Client: The target is the putative exodeoxyribonuclease 8 PDDEXK-like domain-containing protein, possibly one domain of it. Its sequence is: MDLPVVTPENYYSPEMNMAYMGSTQFKAFEKCEAAALAELRGEYTPPTSQAFLVGGYIDAWFSGELPLYQAQHPEIFKRDGTLKAEYVKATEIVARLQADELYSMLMSGKKQVIRTGVIADVPFKVKIDSLLDTNTCNVIANRWPHTAAALGFCDGAIVDQKIMRDTAEVWSEEDHCRLPFVEAYGYDLQGAIYQAIEGHFLPFILAVGTKEDAPDLAALYINDDDLAAKLAEVEDRAPRYQAIKEGKVEPRRCEHCAYCRATKRLTAILDYREMNYLAE
The starting design is a 66-residue minibinder: MEELLAALDEMEEILGPEMEPYHKNNLQNLRQFVRIGLDPEAIAQLMISLAEDVIEDAEARKAAQQ

This is the structural model for those sequences.
Amino acid sequence: MDLPVVTPENYYSPEMNMAYMGSTQFKAFEKCEAAALAELRGEYTPPTSQAFLVGGYIDAWFSGELPLYQAQHPEIFKRDGTLKAEYVKATEIVARLQADELYSMLMSGKKQVIRTGVIADVPFKVKIDSLLDTNTCNVIANRWPHTAAALGFCDGAIVDQKIMRDTAEVWSEEDHCRLPFVEAYGYDLQGAIYQAIEGHFLPFILAVGTKEDAPDLAALYINDDDLAAKLAEVEDRAPRYQAIKEGKVEPRRCEHCAYCRATKRLTAILDYREMNYLAE
Amino acid sequence: MEELLAALDEMEEILGPEMEPYHKNNLQNLRQFVRIGLDPEAIAQLMISLAEDVIEDAEARKAAQQ
Repeated sequence: MDLPVVTPENYYSPEMNMAYMGSTQFKAFEKCEAAALAELRGEYTPPTSQAFLVGGYIDAWFSGELPLYQAQHPEIFKRDGTLKAEYVKATEIVARLQADELYSMLMSGKKQVIRTGVIADVPFKVKIDSLLDTNTCNVIANRWPHTAAALGFCDGAIVDQKIMRDTAEVWSEEDHCRLPFVEAYGYDLQGAIYQAIEGHFLPFILAVGTKEDAPDLAALYINDDDLAAKLAEVEDRAPRYQAIKEGKVEPRRCEHCAYCRATKRLTAILDYREMNYLAE
Repeated sequence: MEELLAALDEMEEILGPEMEPYHKNNLQNLRQFVRIGLDPEAIAQLMISLAEDVIEDAEARKAAQQ
């Protein structure tokens, strides 16, 4: 039997997450293989952030699925039936985003498009927020000539919506410097996976909104050279992560994350000066 | 403007039975683009894109039922 069929109903199911690599799952393996595998097996649940739930609310708004989202997430309401403050804020963010012509047009494509494919013999799945066709890209390029660098002469575009606290640079402990948020959060790696799995290497566009007091917004692209470099990294690393999922390779422990701390087993009594301190 | 809005209303009447929620949301965005004066040729292209999405999604639903 070949790989199972991914549908909107089963996309996030444990069965599909085991059968297919997702971009968020790939990034989790990059951070801590042991935690990522434990999560995949249902043995570990990372803390859910309010940012994730607010982003889902806004995605549902643009998809016309808000009543369904509200029914599926009763936790967004206070006991008196009104929205919690975070989701009142989400309504304000959406109002700001919808008022912008370019943002609205970027979000006017085919919604929640599921694609599957293979990178380095590893099955992947993606779910595209807004997939623009050639006609829409041409309309955008004609109305806003300064978008031509991002869109080029393309047969479409992949648009991914990000609702963020802000767009500030992010401190990277690994690189010991501040990075653009695109790099820090791995949106470039996500874009590389999306381009390859969609199959036509379409431009990858981030449609960004913020939760700041006056919501900010941005439309950003990640150029194809940067995405190609990230795809090469995925090709190099995906086979190892697939082997870990299959039980053929033992996962590495990062020793710094909540999962590693919670599952640590002491086997020695150390001189206190020999504690493993993180390098700065 | 009135002619383009009437065309969008006709499109909704013809394709409405096959429209998913996001199609209807995109149609409302198209109405807004008409109201702000987006070029009629651009509106026509966006109408074609939306109609194609509706048709493609309807065919995908039929295929999934088999």
Where on the target does it sit, and what holds it there?

Consultant: It sits across a patch built from several segments. Target helices supply Trp61, Phe62, Ser63, Gln98, Glu101, Ser104, Met105, Asn135, Thr136, Val139 and Arg143; strands supply Lys110 and Lys111; loops add Gly64, Ser108, Gly109 and Asp133. The binder's helix 2 brings Tyr22, which lies against Ser63, Lys110 and Lys111, and Asn25 and Asn26, whose side chains hydrogen-bond to target backbone. Phe33, further along, meets Ser104 and Met105. Helix 3 brings Leu46 against Thr136 and Val139, Ser49 to Asp133, and Glu56 and Asp57 into salt bridges with Lys110. All of this is computed: the structures are models, and the verdicts on binding express predicted interface quality, with no experiment behind them.

Client: Take Asn25His+Asn26Arg first. Asn25 hydrogen-bonds to the backbone of Phe62, and Asn26 to the backbone of Ser108 and Gly109 and to Lys111. What happens?

Consultant: The variant shows a predicted loss, so the starting design stays the incumbent. His25 rests on target Trp61, Phe62 and Gly64 but gives up the hydrogen bond to Phe62. Arg26 keeps only Ser108, and a positive side chain probably suits a spot beside Lys111 poorly. Binder Asn29 gains a hydrogen bond to Gln98, which does not make up the difference.

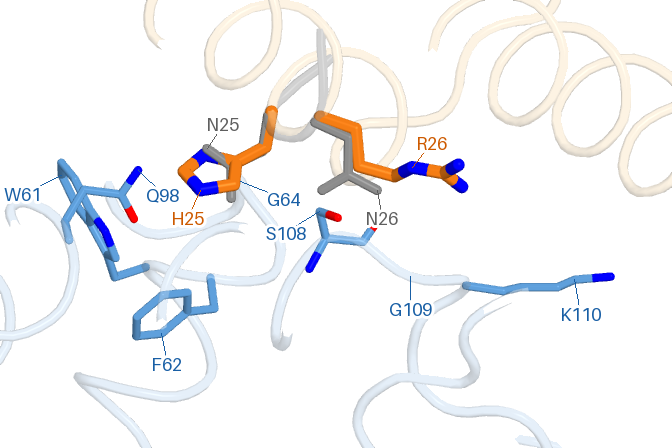
Asn25His+Asn26Arg, with the old side chains in gray, the new ones in orange and target residues including Trp61, Phe62, Ser108 and Gly109 in blue. The close-ups each come from a single predicted structure, whose polar contacts are dashed; the description keeps to bonds found in a majority of the models.

Client: What about Asn25Gly+Phe33Val? Here Asn25 has the same backbone hydrogen bond to lose, and Phe33 covers Ser104 and Met105.

Consultant: This variant is predicted to bind much more weakly, and the incumbent stands. The model no longer places the binder with confidence, so there are no new contacts to read. Both substitutions remove side-chain bulk: glycine has nothing to offer Phe62, and valine is probably too small to cover Met105 as phenylalanine does. The pair cannot be separated.

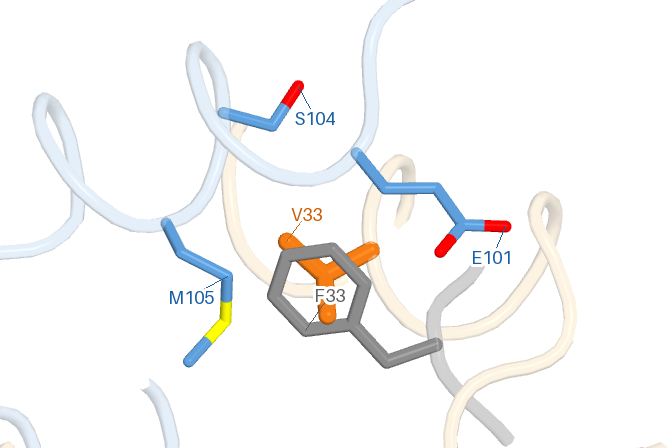
Phe33Val beside target residues Glu101, Ser104 and Met105.

Client: Now Tyr22Gln+Asp57Tyr. Tyr22 lies on Ser63, Lys110 and Lys111, with a backbone-to-backbone hydrogen bond to Ser63, while Asp57 forms a salt bridge with Lys110.

Consultant: A large predicted loss; nothing is carried forward. Again the model finds no placement it trusts. The likely reason is that the lysine pair loses an aromatic ring at one position and a negative charge at the other, though which matters more stays open.

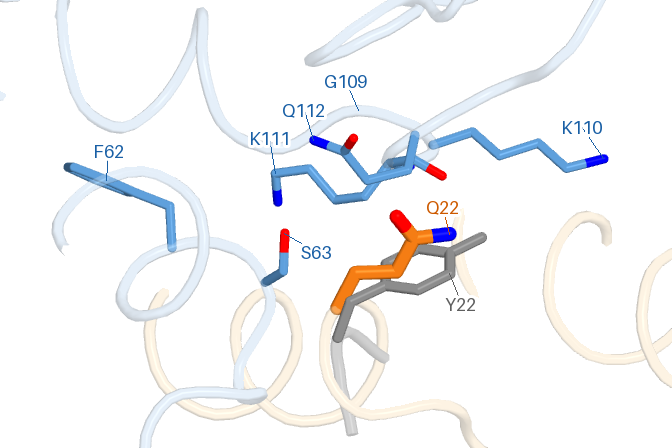
Tyr22Gln laid onto the earlier design's pose, near target residues Ser63, Lys110 and Lys111.

Client: And Tyr22Val+Asn26Tyr+Asp57Asn? That touches the same tyrosine and aspartate, plus the asparagine that bonds to Ser108, Gly109 and Lys111.

Consultant: The variant falls far behind the incumbent, which is kept. Its pose is too uncertain to interpret. Valine has no ring to lay over the lysines, and asparagine is neutral where aspartate paired with Lys110, so a weaker hold on that strand is a fair inference. Tyr26 may add to the trouble, but nothing isolates it.

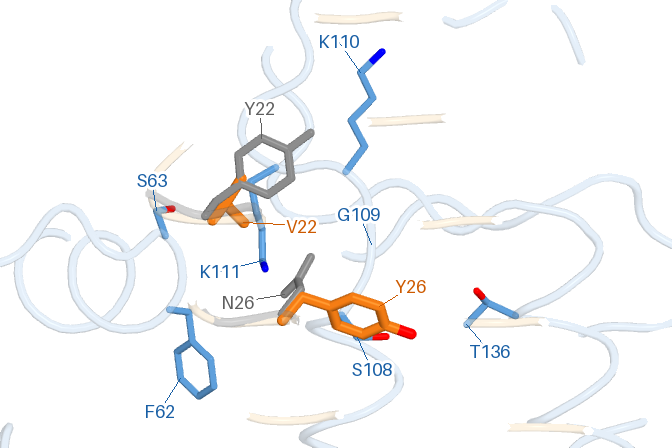
Tyr22Val and Asn26Tyr laid onto the earlier design's pose, near target residues Ser63, Ser108, Lys110 and Lys111.

Client: Next is Gln32Arg+Phe33Trp. Gln32 has no steady contact with the target, and Phe33 sits on Ser104 and Met105.

Consultant: It is predicted to bind more tightly and becomes the incumbent. Arg32 hydrogen-bonds to the backbone of Gln98 and to Ser104, while Trp33 stays on Ser104 and Met105. Asn29 also picks up Gln98, though Asn26 drops its bonds to Gly109 and Lys111. A plausible reason is that a long polar side chain finds partners that glutamine did not, beside a larger aromatic surface; the two shares are not separated.

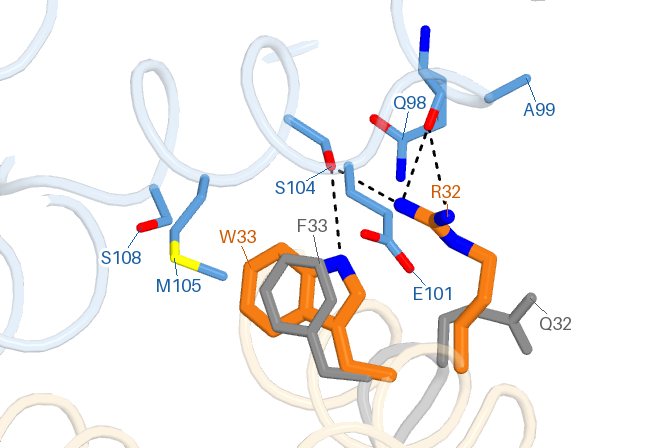
Gln32Arg and Phe33Trp beside target residues Gln98, Glu101, Ser104 and Met105.

Client: With those two in place, consider Pro21Glu+Glu52Ile+Asp53Asn. Pro21 touches Gly64 and Glu65, Glu52 sits close to Asp133, and Asp53 leans on Lys110.

Consultant: Another predicted gain, and all three are carried forward. Glu21 still meets Gly64, Ile52 has no steady contact, and Asn53 stays against Lys110. Tyr22 loses its backbone hydrogen bond to Ser63. One likely benefit is that two negative charges, Glu52 and target Asp133, no longer face each other. The contacts do not show how much the other two substitutions contribute.

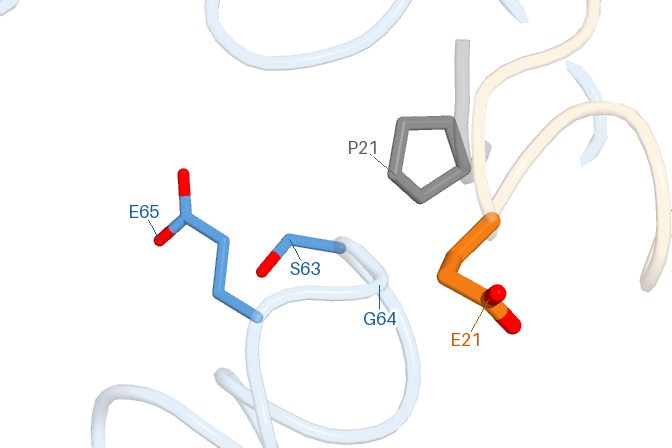
Pro21Glu beside target residues Ser63, Gly64 and Glu65.

Client: What does Ala51Ile+Ala60Glu do? Neither alanine, both on helix 3, has a steady contact.

Consultant: The variant is predicted to bind more tightly and takes over as incumbent. Glu60 forms a salt bridge with Lys110, joining Glu56 and Asp57 around that lysine. Opposite charges are the natural explanation. Ile51 still touches nothing on the target, so its part, if any, is not visible at the interface.

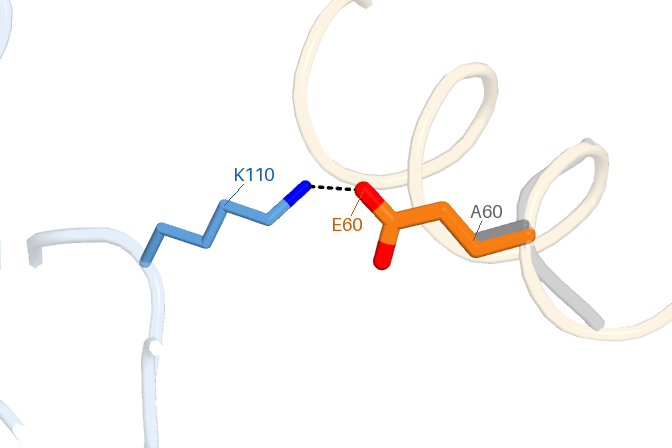
Ala60Glu beside target residue Lys110.

Client: Then Ile36Lys+Leu38Met. Ile36 only grazes Glu101 and Arg143, and Leu38, in the loop between helices 2 and 3, rests on Arg143.

Consultant: A predicted gain, so both substitutions join the incumbent. Met38 reaches Glu101 and Met105 as well as Arg143, and Trp33 now touches Glu101 too. Asn25 gains a hydrogen bond to Gln98. Lys36 makes no steady contact. Methionine's long, flexible side chain probably accounts for the wider reach, but the trial does not test it alone.

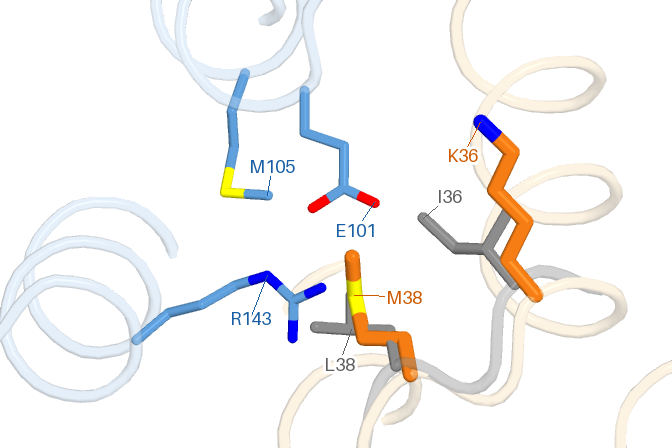
Ile36Lys and Leu38Met beside target residues Glu101, Met105 and Arg143.

Client: How does Asn29Thr+Asn53Trp+Glu56His fare? Asn29 bonds to Gln98, Asn53 lies against Lys110, and Glu56 has its salt bridge to the same lysine.

Consultant: Poorly: a large predicted loss, with the incumbent unchanged. No trustworthy pose emerges. Replacing Glu56 with histidine gives up a firm negative charge beside Lys110, which probably hurts. The shorter Thr29 and the bulky Trp53 may also contribute, and their shares remain unknown.

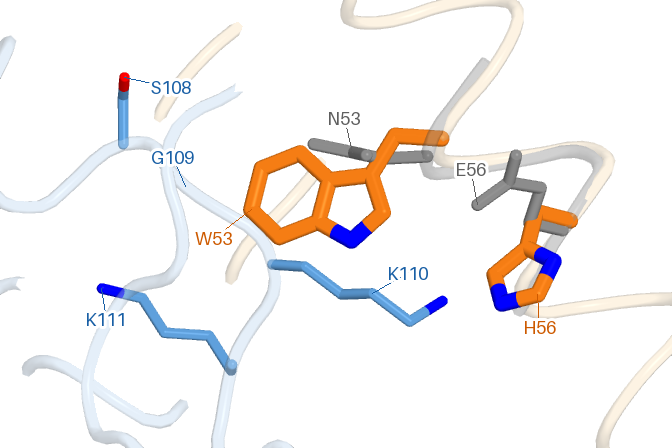
Asn53Trp and Glu56His laid onto the earlier design's pose, near target residues Ser108, Lys110 and Lys111.

Client: Consider Tyr22Ala+Met38Phe+Glu60Arg. In the incumbent, Tyr22 covers Lys110 and Lys111, Met38 spans Glu101, Met105 and Arg143, and Glu60 pairs with Lys110.

Consultant: It is predicted to bind far more weakly, and the incumbent holds. Ala22 touches only Lys111, Phe38 only Glu101, and Arg60 brings a positive charge close to Lys110. Asn26 regains Lys111 and Ser49 gains Asn135, but Asn25 loses Gln98 and Trp33 loses Glu101. Repulsion at Lys110, where there was attraction, is a likely part of the cause.

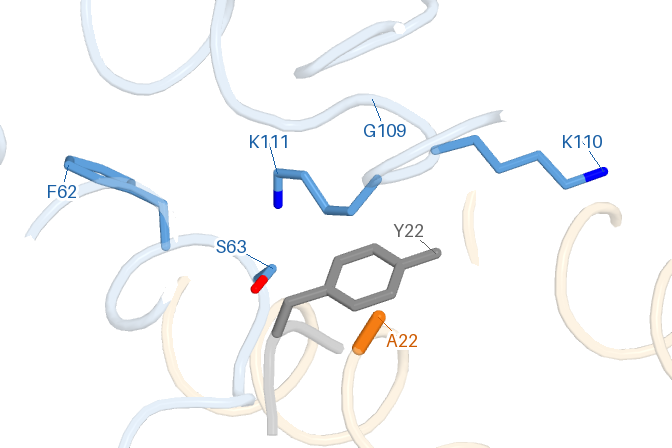
Tyr22Ala beside target residues Ser63, Lys110 and Lys111.

Client: Is Tyr22His+Ser49Ala any different? Ser49 hydrogen-bonds to Asp133 and Thr136.

Consultant: The result is a predicted loss, though not among the large ones; the incumbent remains. His22 meets Ser63 and Lys111 but leaves Lys110, and Ala49 makes only slight contact around Asp133. Binder Ile48 gains Asn135, while Glu21 loses Gly64 and Asn29 loses Gln98. Alanine cannot hydrogen-bond through its side chain, which probably explains some of the drop.

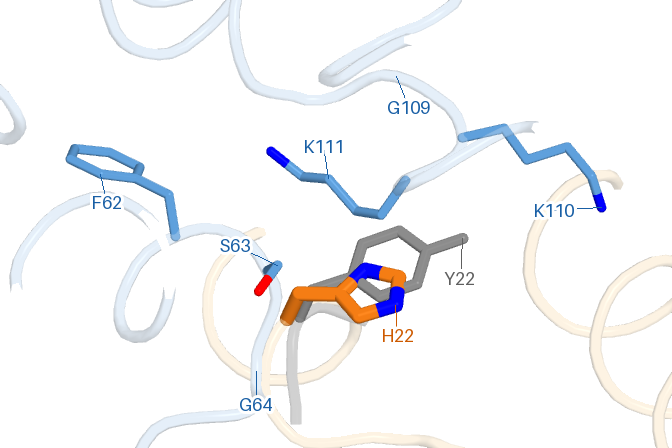
Tyr22His beside target residues Ser63, Gly64, Lys110 and Lys111.

Client: Now Trp33Lys+Ser49Asn. Trp33 covers Glu101, Ser104 and Met105, and Ser49 keeps its bonds to Asp133 and Thr136.

Consultant: This one is a large predicted loss and is set aside. The binder's placement becomes unreliable, so any bonds from Asn49 cannot be judged. Lysine might be expected to like Glu101, but it offers no aromatic surface to Met105, and that is the likelier weakness.

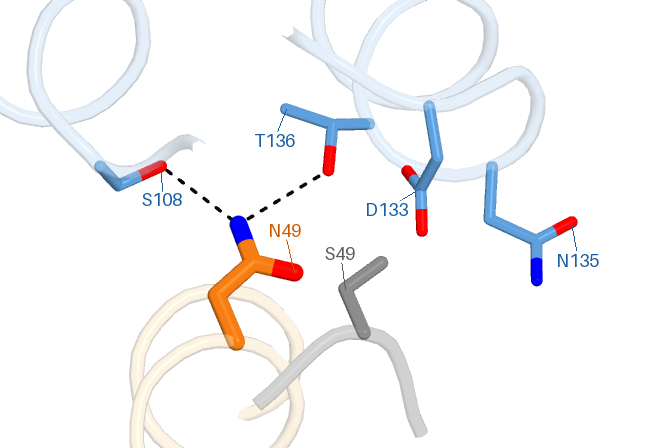
Ser49Asn beside target residues Asp133, Asn135 and Thr136.

Client: What of Asn29Arg+Glu56Gln, at the bond to Gln98 and the salt bridge to Lys110?

Consultant: The variant is predicted to bind much more weakly, leaving the incumbent in place. Arg29 has only marginal contact with Phe62 and Gln98, and Gln56 only marginal contact with Lys110. Asn25 also loses Trp61 and Gln98, while Tyr22 gains Ser63. Glutamine is about the size of glutamate but uncharged, so the lost salt bridge is a reasonable suspect.

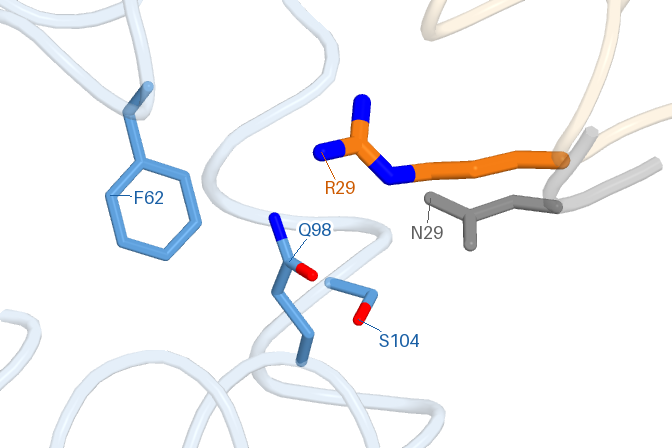
Asn29Arg beside target residues Phe62, Gln98 and Ser104.

Client: And Tyr22Lys+Lys36Arg+Ala42Pro? Tyr22 lies on the two lysines, Lys36 touches nothing steadily, and Ala42, early in helix 3, sits on Val139.

Consultant: Far weaker predicted binding, and no change of incumbent. The pose is not dependable. Lys22 would put a third positive charge beside Lys110 and Lys111, a probable source of repulsion. Pro42 may matter as well, but the trial cannot say.

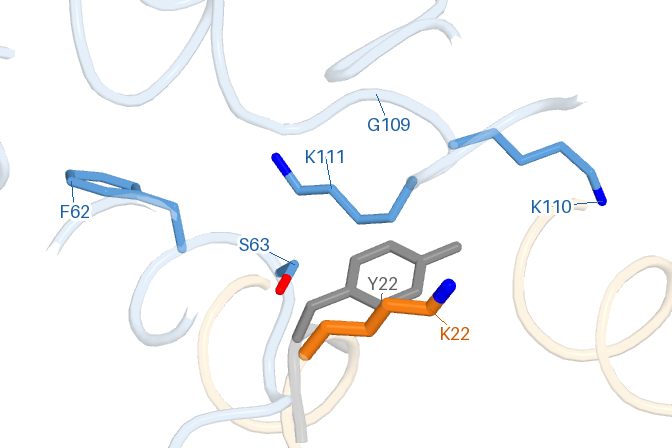
Tyr22Lys laid onto the earlier design's pose, near target residues Ser63, Lys110 and Lys111.

Client: Asn26Ser+Met38Leu looks milder. Asn26 bonds to the backbone of Ser108, and Met38 spans Glu101, Met105 and Arg143.

Consultant: Mild or not, it brings a large predicted loss, and the incumbent stays. Ser26 hardly reaches Ser108, and Leu38 keeps Met105 and Arg143 but drops Glu101. Asn25 loses Trp61 and Gln98. Serine is shorter than asparagine, which fits the lost bond, yet these contacts alone do not fully explain so large a drop.

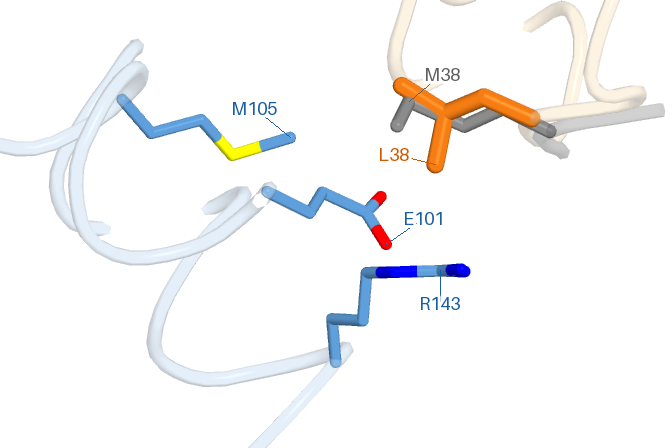
Met38Leu beside target residues Glu101, Met105 and Arg143.

Client: Would more bulk on helix 3 help, as in Ala42Val+Leu46Trp? Ala42 touches Val139, and Leu46 touches Met105, Thr136 and Val139.

Consultant: The prediction is a large loss, so neither substitution is kept. Val42 turns up against Arg143, and Trp46 against Ser104, Met105 and Ser108, so both leave Val139. Tyr22 gains Gly109 and Trp33 gains Ala99 and Asp100, but Trp33 loses Met105 and Asn25 loses Trp61 and Gln98. The added bulk probably does not fit without shifting its neighbors.

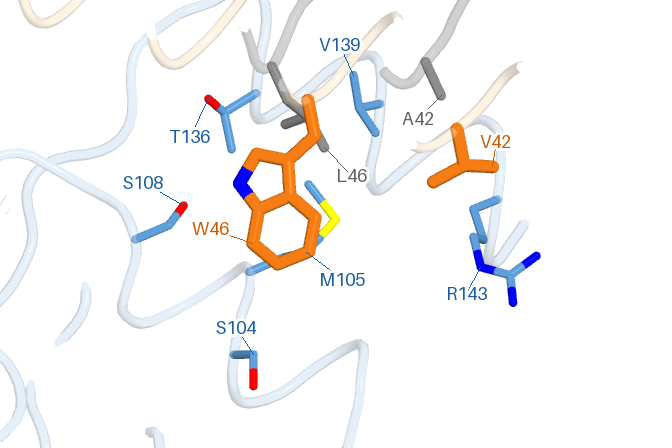
Ala42Val and Leu46Trp beside target residues Met105, Ser108, Val139 and Arg143.

Client: Finally, Asn29Tyr+Leu46Ser+Asn53Leu, which affects the bond to Gln98, the nonpolar contact with Val139 and the contact with Lys110?

Consultant: It too is predicted to bind far more weakly than the incumbent, and the model gives no pose worth reading. Serine is small and polar where leucine met Met105 and Val139, so a lost nonpolar contact is a sensible inference. Tyr29 and Leu53 cannot be cleared or blamed separately.

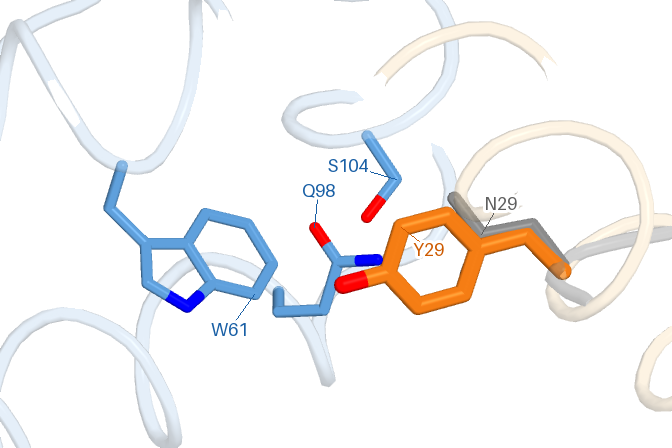
Asn29Tyr laid onto the earlier design's pose, near target residues Trp61, Gln98 and Ser104.

Client: So which design ends up best?

Consultant: The one that carries Pro21Glu, Gln32Arg, Phe33Trp, Ile36Lys, Leu38Met, Ala51Ile, Glu52Ile, Asp53Asn and Ala60Glu. It is predicted to bind far more tightly than the starting design, with a confidently modelled interface. Its sequence is: MEELLAALDEMEEILGPEMEEYHKNNLQNLRRWVRKGMDPEAIAQLMISLIINVIEDAEERKAAQQ

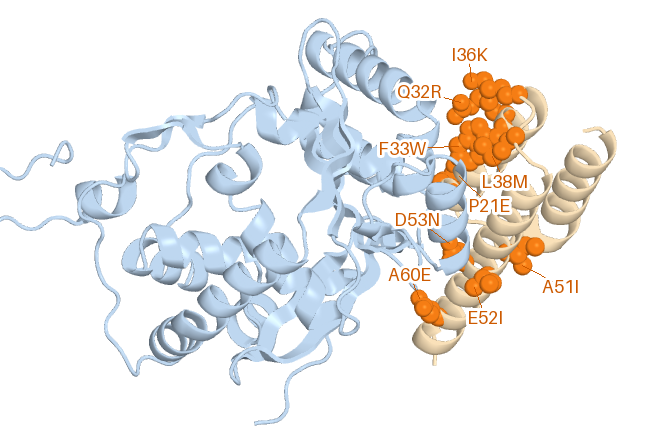
The whole final complex, with the target in pale blue, the binder in pale orange and the side chains that differ from the start as orange spheres.

Client: What does this target want from a binder?

Consultant: The predictions favor negative charge around target Lys110. Glu56, Asp57 and Glu60 all pair with it, and every variant that neutralizes or reverses one of them loses, though always alongside other substitutions. Next to them, Tyr22 should stay: glutamine, valine, alanine, histidine and lysine all appear in losing variants, while phenylalanine and tryptophan are untested there.

Around Met105, a broad aromatic side chain at position 33 looks best. Tryptophan arrives with a gain, whereas valine and lysine arrive with losses. Met38 and Leu46 add nonpolar contact, and Ala42 seems to need to stay small. Position 38 is less certain, since its phenylalanine and leucine variants carry other changes.

The polar positions call for side chains of the right size. Asn25, Asn26 and Asn29 serve Gln98 and Ser108, Arg32 reaches the backbone of Gln98, and Ser49 bonds to Asp133 and Thr136. No replacement tried at the three asparagines or at Ser49 comes with a gain. What to avoid is positive charge facing Lys110 and Lys111, negative charge facing Asp133, and extra bulk on helix 3 where it meets Val139. Most of these substitutions are tested in company, so each lesson is a predicted preference that single changes could sharpen.